# Tuning a nanobody against a Leucobacter pentapeptide repeat protein

The target is a pentapeptide repeat-containing protein from Leucobacter sp. OH1287, or possibly one domain of it: MSMEKLTRSQVKYMVARARSEKRLVLFQDVDLSGVNLENLDLRKVTFRRVKLYDTVFNRSDLRNATFMDCDLTRANFSFVDARNIHIRWCVFDPERWRVSDTCRLGSCER

The starting nanobody, numbered sequentially along the chain: DVQLQASGGGSVQAGGSLRLSCVASQNVSRFYFVGWYRQVPGSQRERVALIVGDDTTYAGSVEGRFTISRDNAKNSIYLQMNNLKPEDSAVYYCRAYGLSYYWGQGTQVTVSS

Backbone model:
């Protein structure tokens, strides 16, 4: 089953709408590969089974965000606020996992 | 659980028009995006049209000929198909996305030369 490829504008729309409805901000089974998600308030956002290949999170607020079963290969986390970020069962490039060197991680695992 | 009921398929000659309808068991305004997909036997389903918020997108092969719309008052999603071609023959499915994906039952469209 092919995943819907979303744009930055569509991501912003979904985040804003979920928050206005006081719902969990959840992206599930969508394709965000290569999407520019810089400078966004992504606190408490959950990404489950999301393609995040080459996705750019630079300078975004990811406090209490969750990544579950995602492809994070070549994703960029430079200058993110990653306090209490949860990353489970994700695929990523081991050589690019220097998140603890460039962000403040309260509960980062591995 | 969300139920989607698609209808409006049928047989037409090339150049003809059909309007597909998809009625949801929930308020369609609650979905983040809704769309129409089609499948020819032996192939994967392909996206035909999508609405996300106020934005619409179309497959290149149908742009200018098909129009997707949504009527929140009737909990319905439509696909107006004009200037139909034999290559548009397929089973058409509506799809909605909220917390997960929901599919309607398919409706057959057959376009003869």
């Amino acid at each position: 089953m092919s995943m819907e490829k979303l744009t930055r504008s569509q991501v912003k729309y979904m985040v804003a709408r979920a928050r206005s409805e006081k719902r969990l901000v959840l992206f599930q089974d969508v394709d965000l590969s290569g999407v520019n998600l810089e400078n966004l308030d992504l606190r408490k956002v959950t990404f489950r089974r999301v393609k995040l290949y080459d996705t750019v999170f630079n300078r975004s607020d990811l406090r209490n965000a969750t990544f579950m079963d995602c492809d994070l290969t070549r994703a960029n986390f430079s200058f993110v606020d990653a306090r209490n970020i949860h990353i489970r069962w994700c695929v990523f490039d081991p050589e690019r996992w220097r998140v603890s060197d460039t962000c403040r991680l309260g509960s980062c695992e591995r | 659980d969300v139920q989607l009921q698609a209808s409006g398929g049928g047989s037409v000659q090339a150049g003809g028009s059909l309007r597909l309808s998809c009625v949801a068991s929930q308020n369609v305004s609650r979905f983040y995006f809704v769309g129409w997909y089609r499948q020819v036997p032996g192939s994967q389903r392909e996206r035909v049209a999508l609405i996300v918020g106020d934005d619409t997108t179309y497959a290149g092969s149908v742009e200018g000929r098909f129009t997707i719309s949504r009527d929140n008052a009737k909990n319905s999603i439509y696909l107006q198909m004009n200037n139909l071609k034999p290559e548009d023959s397929a089973v058409y499915y509506c799809r909605a996305y909220g917390l997960s994906y929901y599919w309607g039952q398919g409706t057959q469209v057959t376009v003869s030369s």

Every structure and binding outcome here comes from prediction, and none has been measured.

## Tyrosines in CDR3 and CDR1

It is Y101D that is evaluated first, and the mutant is predicted to bind far more loosely than the starting design, our initial reference. In CDR3, Y101 lies against target E4 and D29 and hydrogen-bonds to the D29 backbone. The mutant has no reliable pose, but a short, negative side chain is plausibly a poor fit between acidic neighbours.

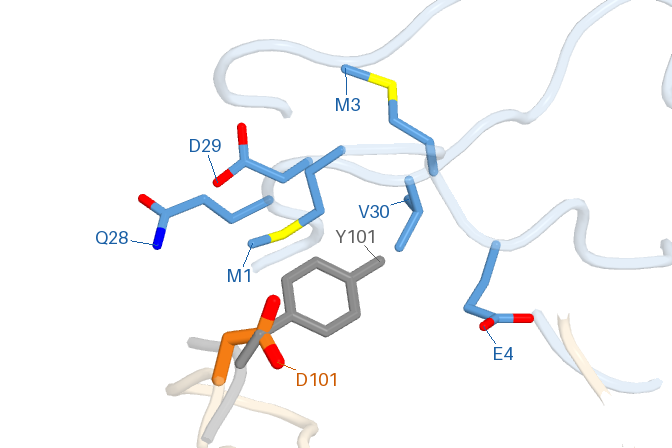
Y101D overlaid on the reference pose near target E4 and D29, with the old side chain gray, the new one orange and target residues blue. Only one of the repeated predictions is pictured each time, with dashes for its possible hydrogen bonds; the description keeps to bonds found in a majority of the models.

Once Y32K and L50I are made, the binder is expected to grip far more loosely than the reference. Y32 in CDR1 rests on target M14 and R17, while L50 in CDR2 only grazes target E4. Lysine may be repelled by R17, but with an uncertain pose and paired mutations, the cause stays open.

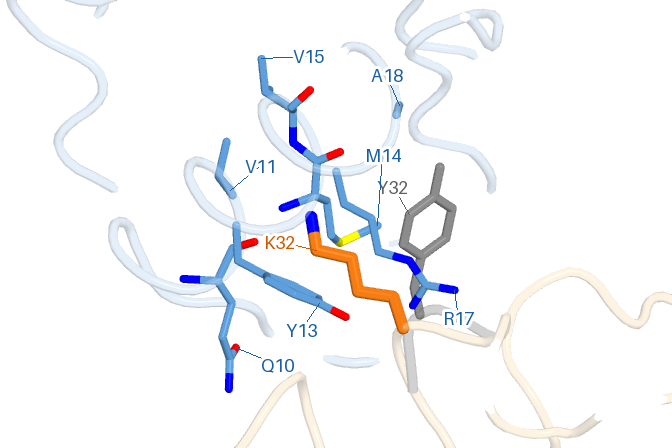
Y32K overlaid on the reference pose near target M14 and R17.

## CDR2 and the target's strand edge

Against the target, the D54G/L99Y mutant is predicted to perform better than the reference. Position 54 in CDR2 makes no lasting contact with either side chain. In CDR3, Y99 keeps leucine's backbone hydrogen bond to target Q28, and adds packing against target L26 and a hydrogen bond to the target L24 backbone. A long ring with a polar tip seems to suit this site, though D54G may also contribute. Both mutations enter the reference.

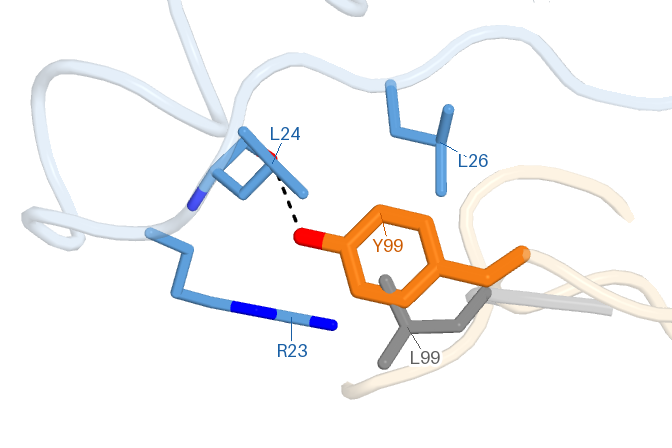
L99Y beside target R23, L24 and L26.

For T57S, the prediction is binding on par with the reference. T57 in CDR2 only brushes target Q10, and serine loses even that touch, suggesting that the threonine methyl contributes little. The reference keeps T57.

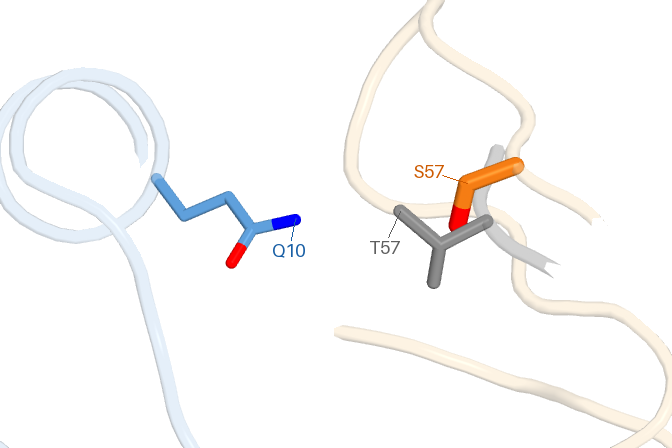
T57S near target Q10.

Next to be evaluated are D55G and Y99I, and the resulting binder is predicted to be far looser than the reference. D55 in CDR2 has only a glancing contact with target Q10, whereas Y99 engages target L24, L26 and Q28. The mutant cannot be placed with confidence. Isoleucine lacks tyrosine's reach and hydroxyl, but the earlier leucine did too and still gave a defined pose. Branching close to the backbone, or a CDR2 loosened by glycine, could be responsible.

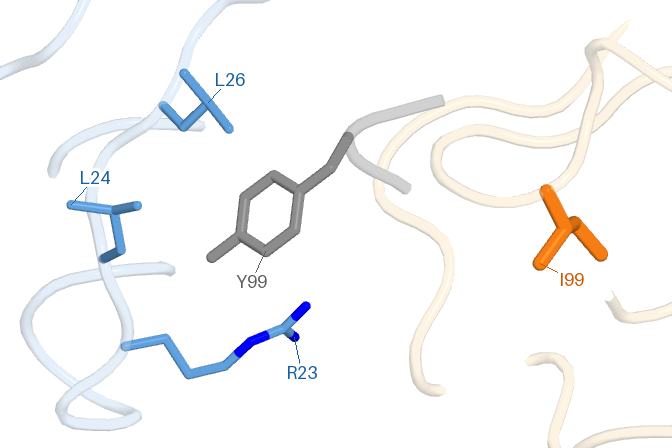
Y99I overlaid on the reference pose near target R23, L24 and L26.

## Around target E4

With Y101F in place, the binder is expected to hold the target far more loosely than the reference. Y101 now hydrogen-bonds to the backbones of target E4 and D29 and lies against both residues. Phenylalanine lacks only the hydroxyl, yet keeps no stable contact, and binder L50 also loses its packing with E4. The hydroxyl appears to anchor the ring.

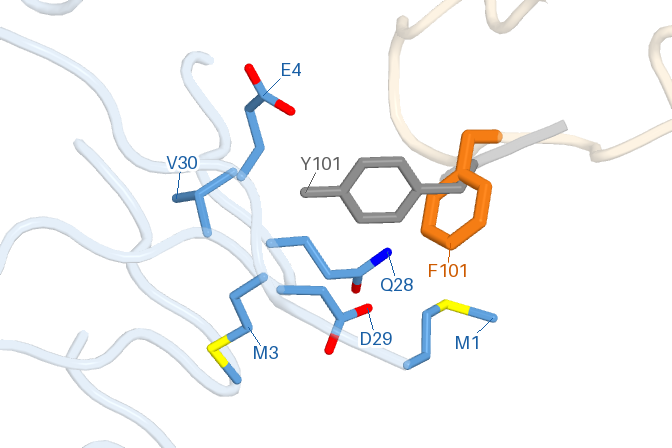
Y101F near target E4, D29 and V30.

The F33Y mutant is predicted to perform far worse against the target than the reference. F33 in CDR1 sits against target E4, and the mutant yields no trustworthy pose. The added hydroxyl may lack room or a hydrogen-bond partner, but the contacts cannot tell us.

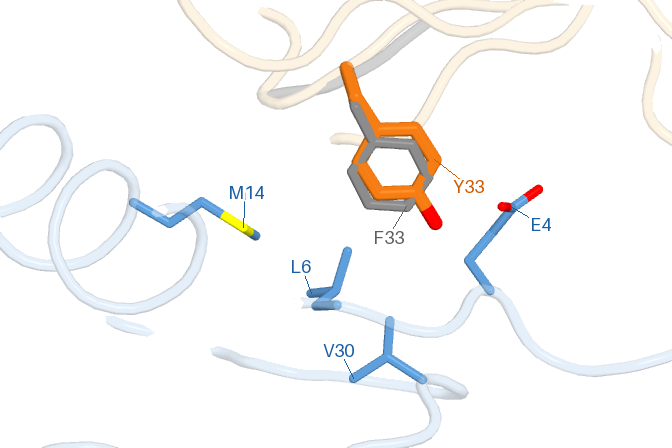
F33Y among target E4, L6, M14 and V30.

For R95T, the computed outcome is looser binding than the reference. R95 in CDR3 forms a salt bridge with target E4 and a hydrogen bond to the target S2 backbone. Threonine, short and neutral, makes neither. The cost is probably cushioned by framework residues Y37 and R47, which also engage E4 in the reference.

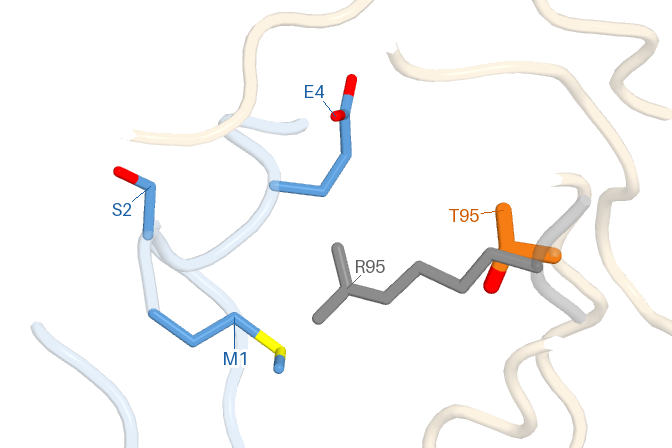
R95T near target S2 and E4.

## The target helix and nearby R23

It is V52F that comes next, and this mutant is predicted to be a tighter binder than the reference. V52 in CDR2 touches target Q10 and Y13. Phenylalanine keeps those contacts and extends to target L6 and M14, apparently filling a largely nonpolar patch that valine only partly covers. Elsewhere, binder Y99 gains a hydrogen bond to target R23, and binder L50 loses its packing with target E4. V52F is carried forward.

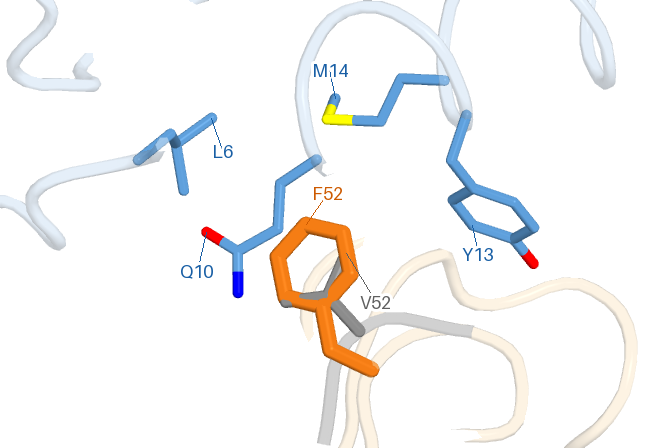
V52F among target L6, Q10, Y13 and M14.

Once Y32W and Y99H are made, the modelled grip is looser than that of the reference. W32 spreads beyond target M14 and R17 to Y13, A18 and R23, but lacks tyrosine's hydrogen bond to R23. H99 stays against target L26, bonding to its backbone and still to Q28, but loses the hydrogen bonds to target R23 and L24. Binder R30 and F31 also lose their backbone bonds to target R17, and binder S100 its bond to Q28. Wider packing does not seem to repay these losses, though neither mutation can be singled out.

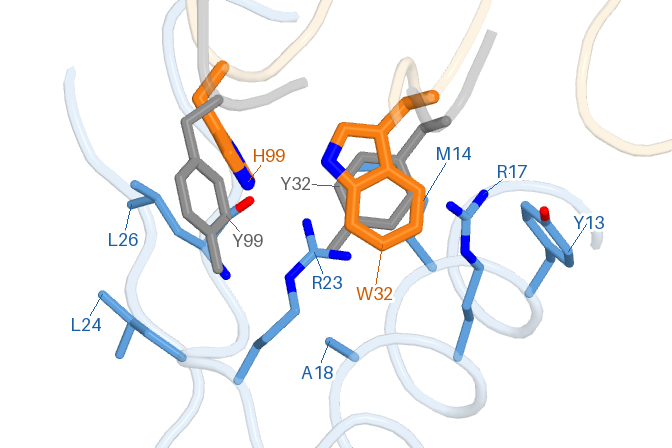
Y32W and Y99H with target M14, R17, R23, L24 and L26.

Against the target, the R30Q/F52I mutant is predicted to perform worse than the reference. In CDR1, Q30 only skims target R17 and R23, without R30's backbone hydrogen bond to R17, and binder Y32 loses its bond to R23. I52 retreats to target Q10 and Y13, just as valine did, giving up L6 and M14. This fits a preference for a large ring at position 52, although R30Q may share the cost.

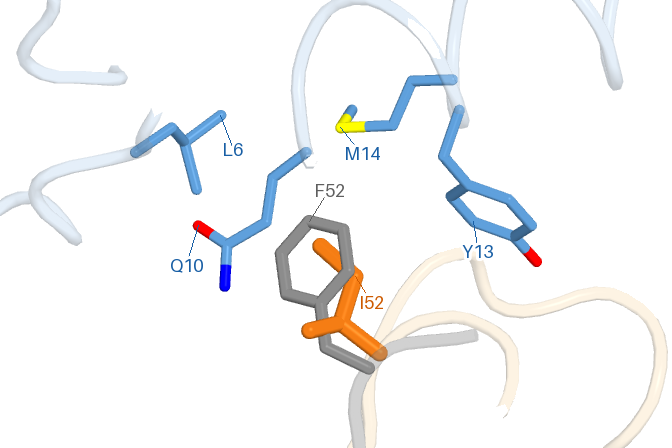
F52I among target L6, Q10, Y13 and M14.

For G98F, the prediction is tighter binding than the reference. G98 in CDR3 has no persistent contact, whereas phenylalanine lies against target R23. Aromatic faces pair well with arginine, which may outweigh the loss of binder Y99's hydrogen bond to that residue. G98F joins the reference.

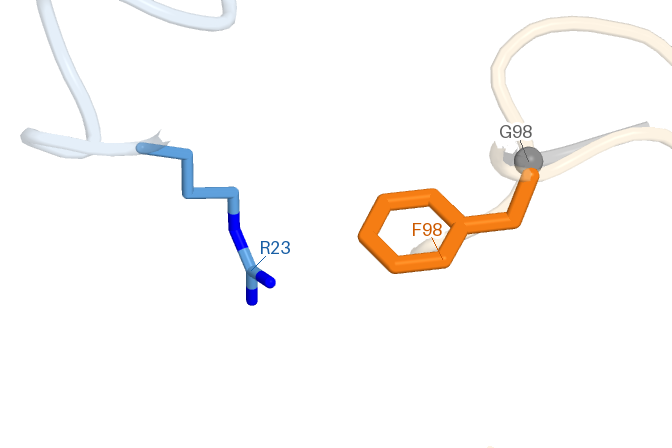
G98F beside target R23.

The mutation under evaluation is now F98D, and the binder is predicted to be about as tight as the reference. Aspartate replaces the ring's packing with a salt bridge to target R23. Binder Y99 moves against R23 too, while binder S100 loses its hydrogen bond to target Q28. It seems that R23 can be engaged through either packing or charge. F98 stays.

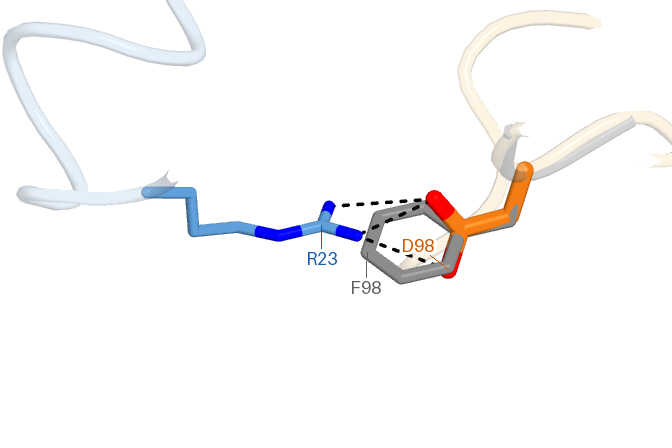
F98D beside target R23.

## Along CDR3 and CDR1

After Y97L, the binder is expected to grip far more loosely than the reference. Y97 in CDR3 lies against target M14 and V30 and hydrogen-bonds to the target Q28 backbone, linking helix and strand. Leucine retains only a faint touch on M14, probably because it is too short and has no polar tip. A regained hydrogen bond from binder Y99 to target R23 does not compensate.

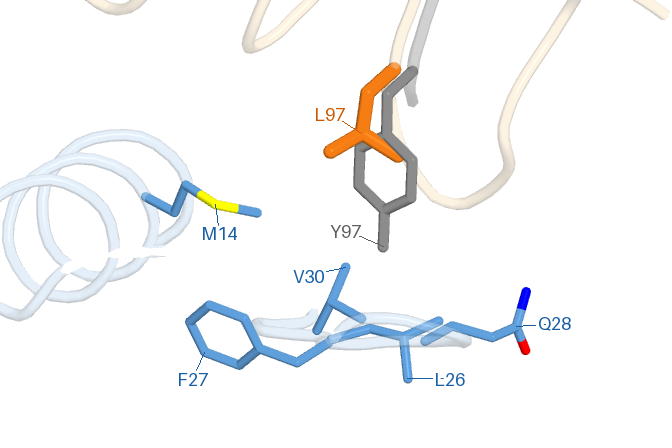
Y97L among target M14, Q28 and V30.

The F31L/Y32T mutant is predicted to perform on par with the reference. In CDR1, T32 keeps contact with target M14 but not R17. L31 only grazes R17, the backbone hydrogen bonds to it from binder positions 30 and 31 disappear, and binder Y99 bonds to target R23. These contacts with R17 therefore look dispensable, at least in this combination, which is not carried forward.

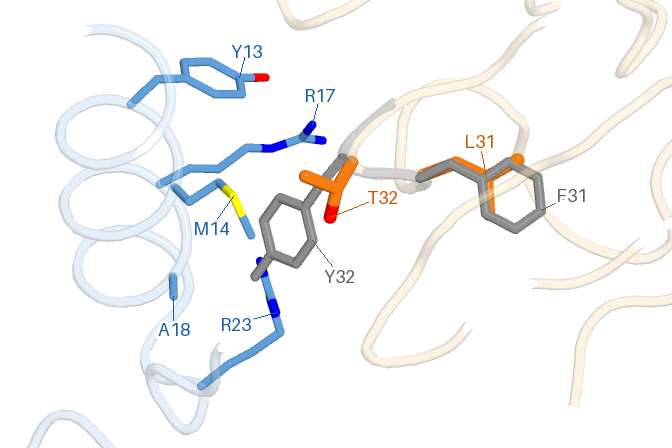
F31L and Y32T near target M14, R17 and R23.

For S100G with Y101F, the computed outcome is far looser binding than the reference. G100 loses serine's hydrogen bond to target Q28. F101 rests against target E4 and V30 but lacks tyrosine's bonds to the E4 and D29 backbones, and new packing between binder Y99 and target L24 brings no rescue. Since Y101F alone was also very costly, the missing hydroxyl is the likely main cause.

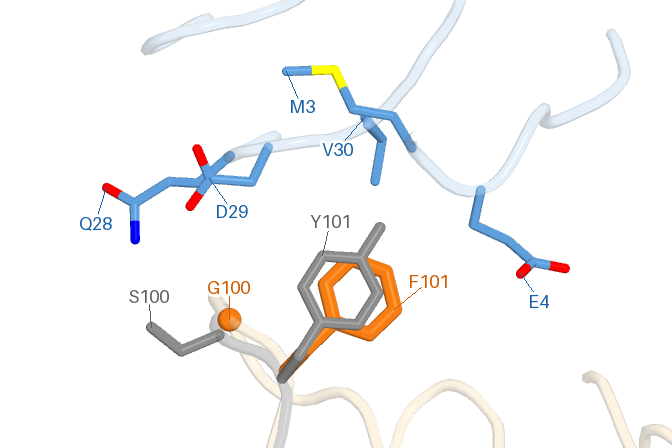
S100G and Y101F near target E4, Q28, D29 and V30.

It is Y97I that is evaluated next, and the mutant is predicted to bind far more loosely than the reference. No dependable pose emerges to compare with tyrosine's contacts to target M14, Q28 and V30. Together with Y97L, this suggests that hydrophobicity alone is insufficient here, though it does not separate the role of the ring from that of the hydroxyl.

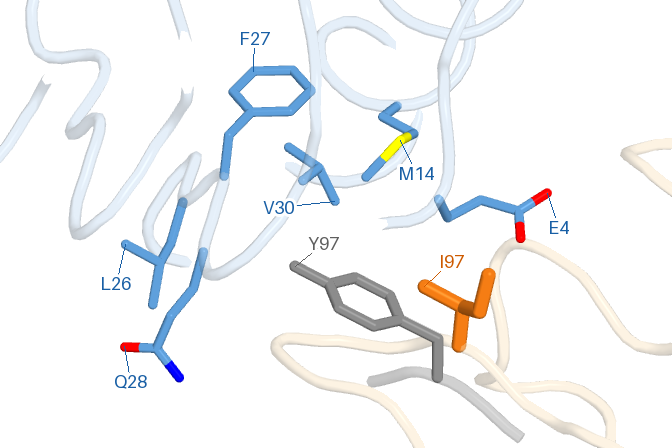
Y97I near target M14, Q28 and V30.

Once Y99W is made, the binder is expected to grip about as tightly as the reference. Tryptophan keeps the contact with target L26 and the backbone bond to target Q28, and trades the hydrogen bond to target L24 for packing against it. Binder S100 loses its bond to Q28. Extra ring surface appears to offset the lost polar contacts, and Y99 is retained.

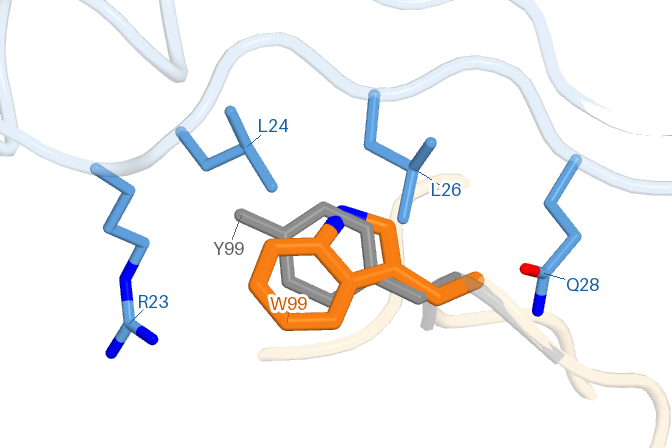
Y99W beside target L24, L26 and Q28.

Against the target, the Y32W/S100G mutant is predicted to perform worse than the reference. W32 adds target A18 to its contacts with M14 and R17, while G100 gives up the hydrogen bond to target Q28. That bond was lost without a net penalty in F98D and Y99W, so the contacts do not readily explain the drop. Tryptophan's bulk or glycine's flexibility could be responsible.

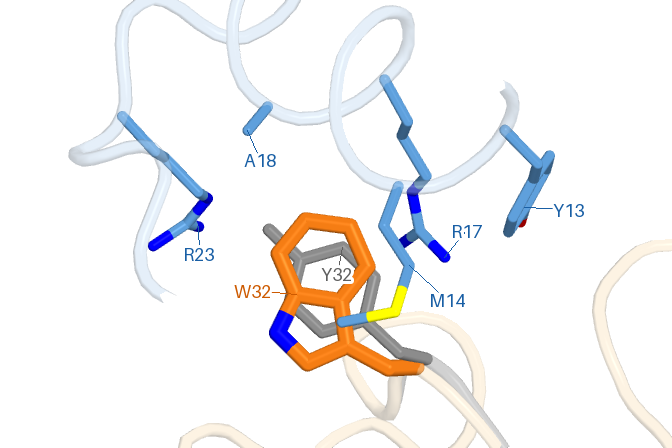
Y32W near target M14, R17 and A18.

## What this target wants from a binder

The best design carries V52F, D54G, G98F and L99Y. It has a confidently modelled interface and is predicted to bind far better than the starting nanobody.

Its sequence is: DVQLQASGGGSVQAGGSLRLSCVASQNVSRFYFVGWYRQVPGSQRERVALIFGGDTTYAGSVEGRFTISRDNAKNSIYLQMNNLKPEDSAVYYCRAYFYSYYWGQGTQVTVSS

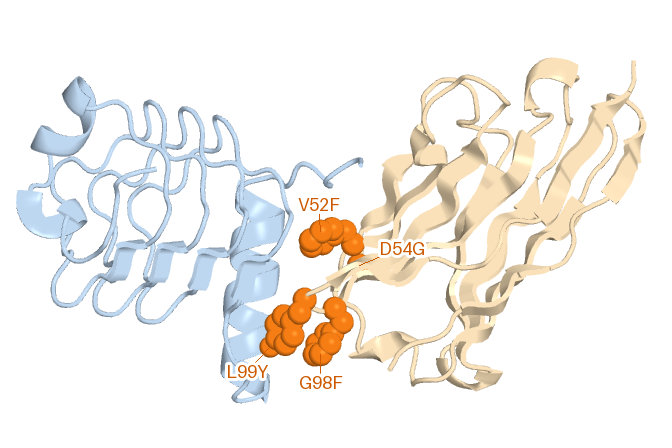
The final complex, with the target pale blue, the binder pale orange and side chains that differ from the start as orange spheres.

The predictions favor tyrosine at binder positions 97 and 101, where each lays a ring against the target and hydrogen-bonds to its backbone. Around target E4, they favor the positive charge of R95 and the plain ring of F33, with framework Y37 and R47 supplying further polar contacts that no mutant tests.

Around this core, the predictions favor side chains that reach more of the target: phenylalanine at 52 for target L6, Q10, Y13 and M14, phenylalanine or aspartate at 98 for target R23, and tyrosine or tryptophan at 99 for target L24 and L26. Serine at 57 is tolerated, as are L31 and T32 together.

They argue against aliphatic residues at 97, aspartate or phenylalanine at 101, tyrosine at 33 and threonine at 95. Lysine or tryptophan at 32, isoleucine at 52, isoleucine or histidine at 99, and glycine at 100 also look unpromising, but each appears only alongside another mutation, so those warnings are less certain.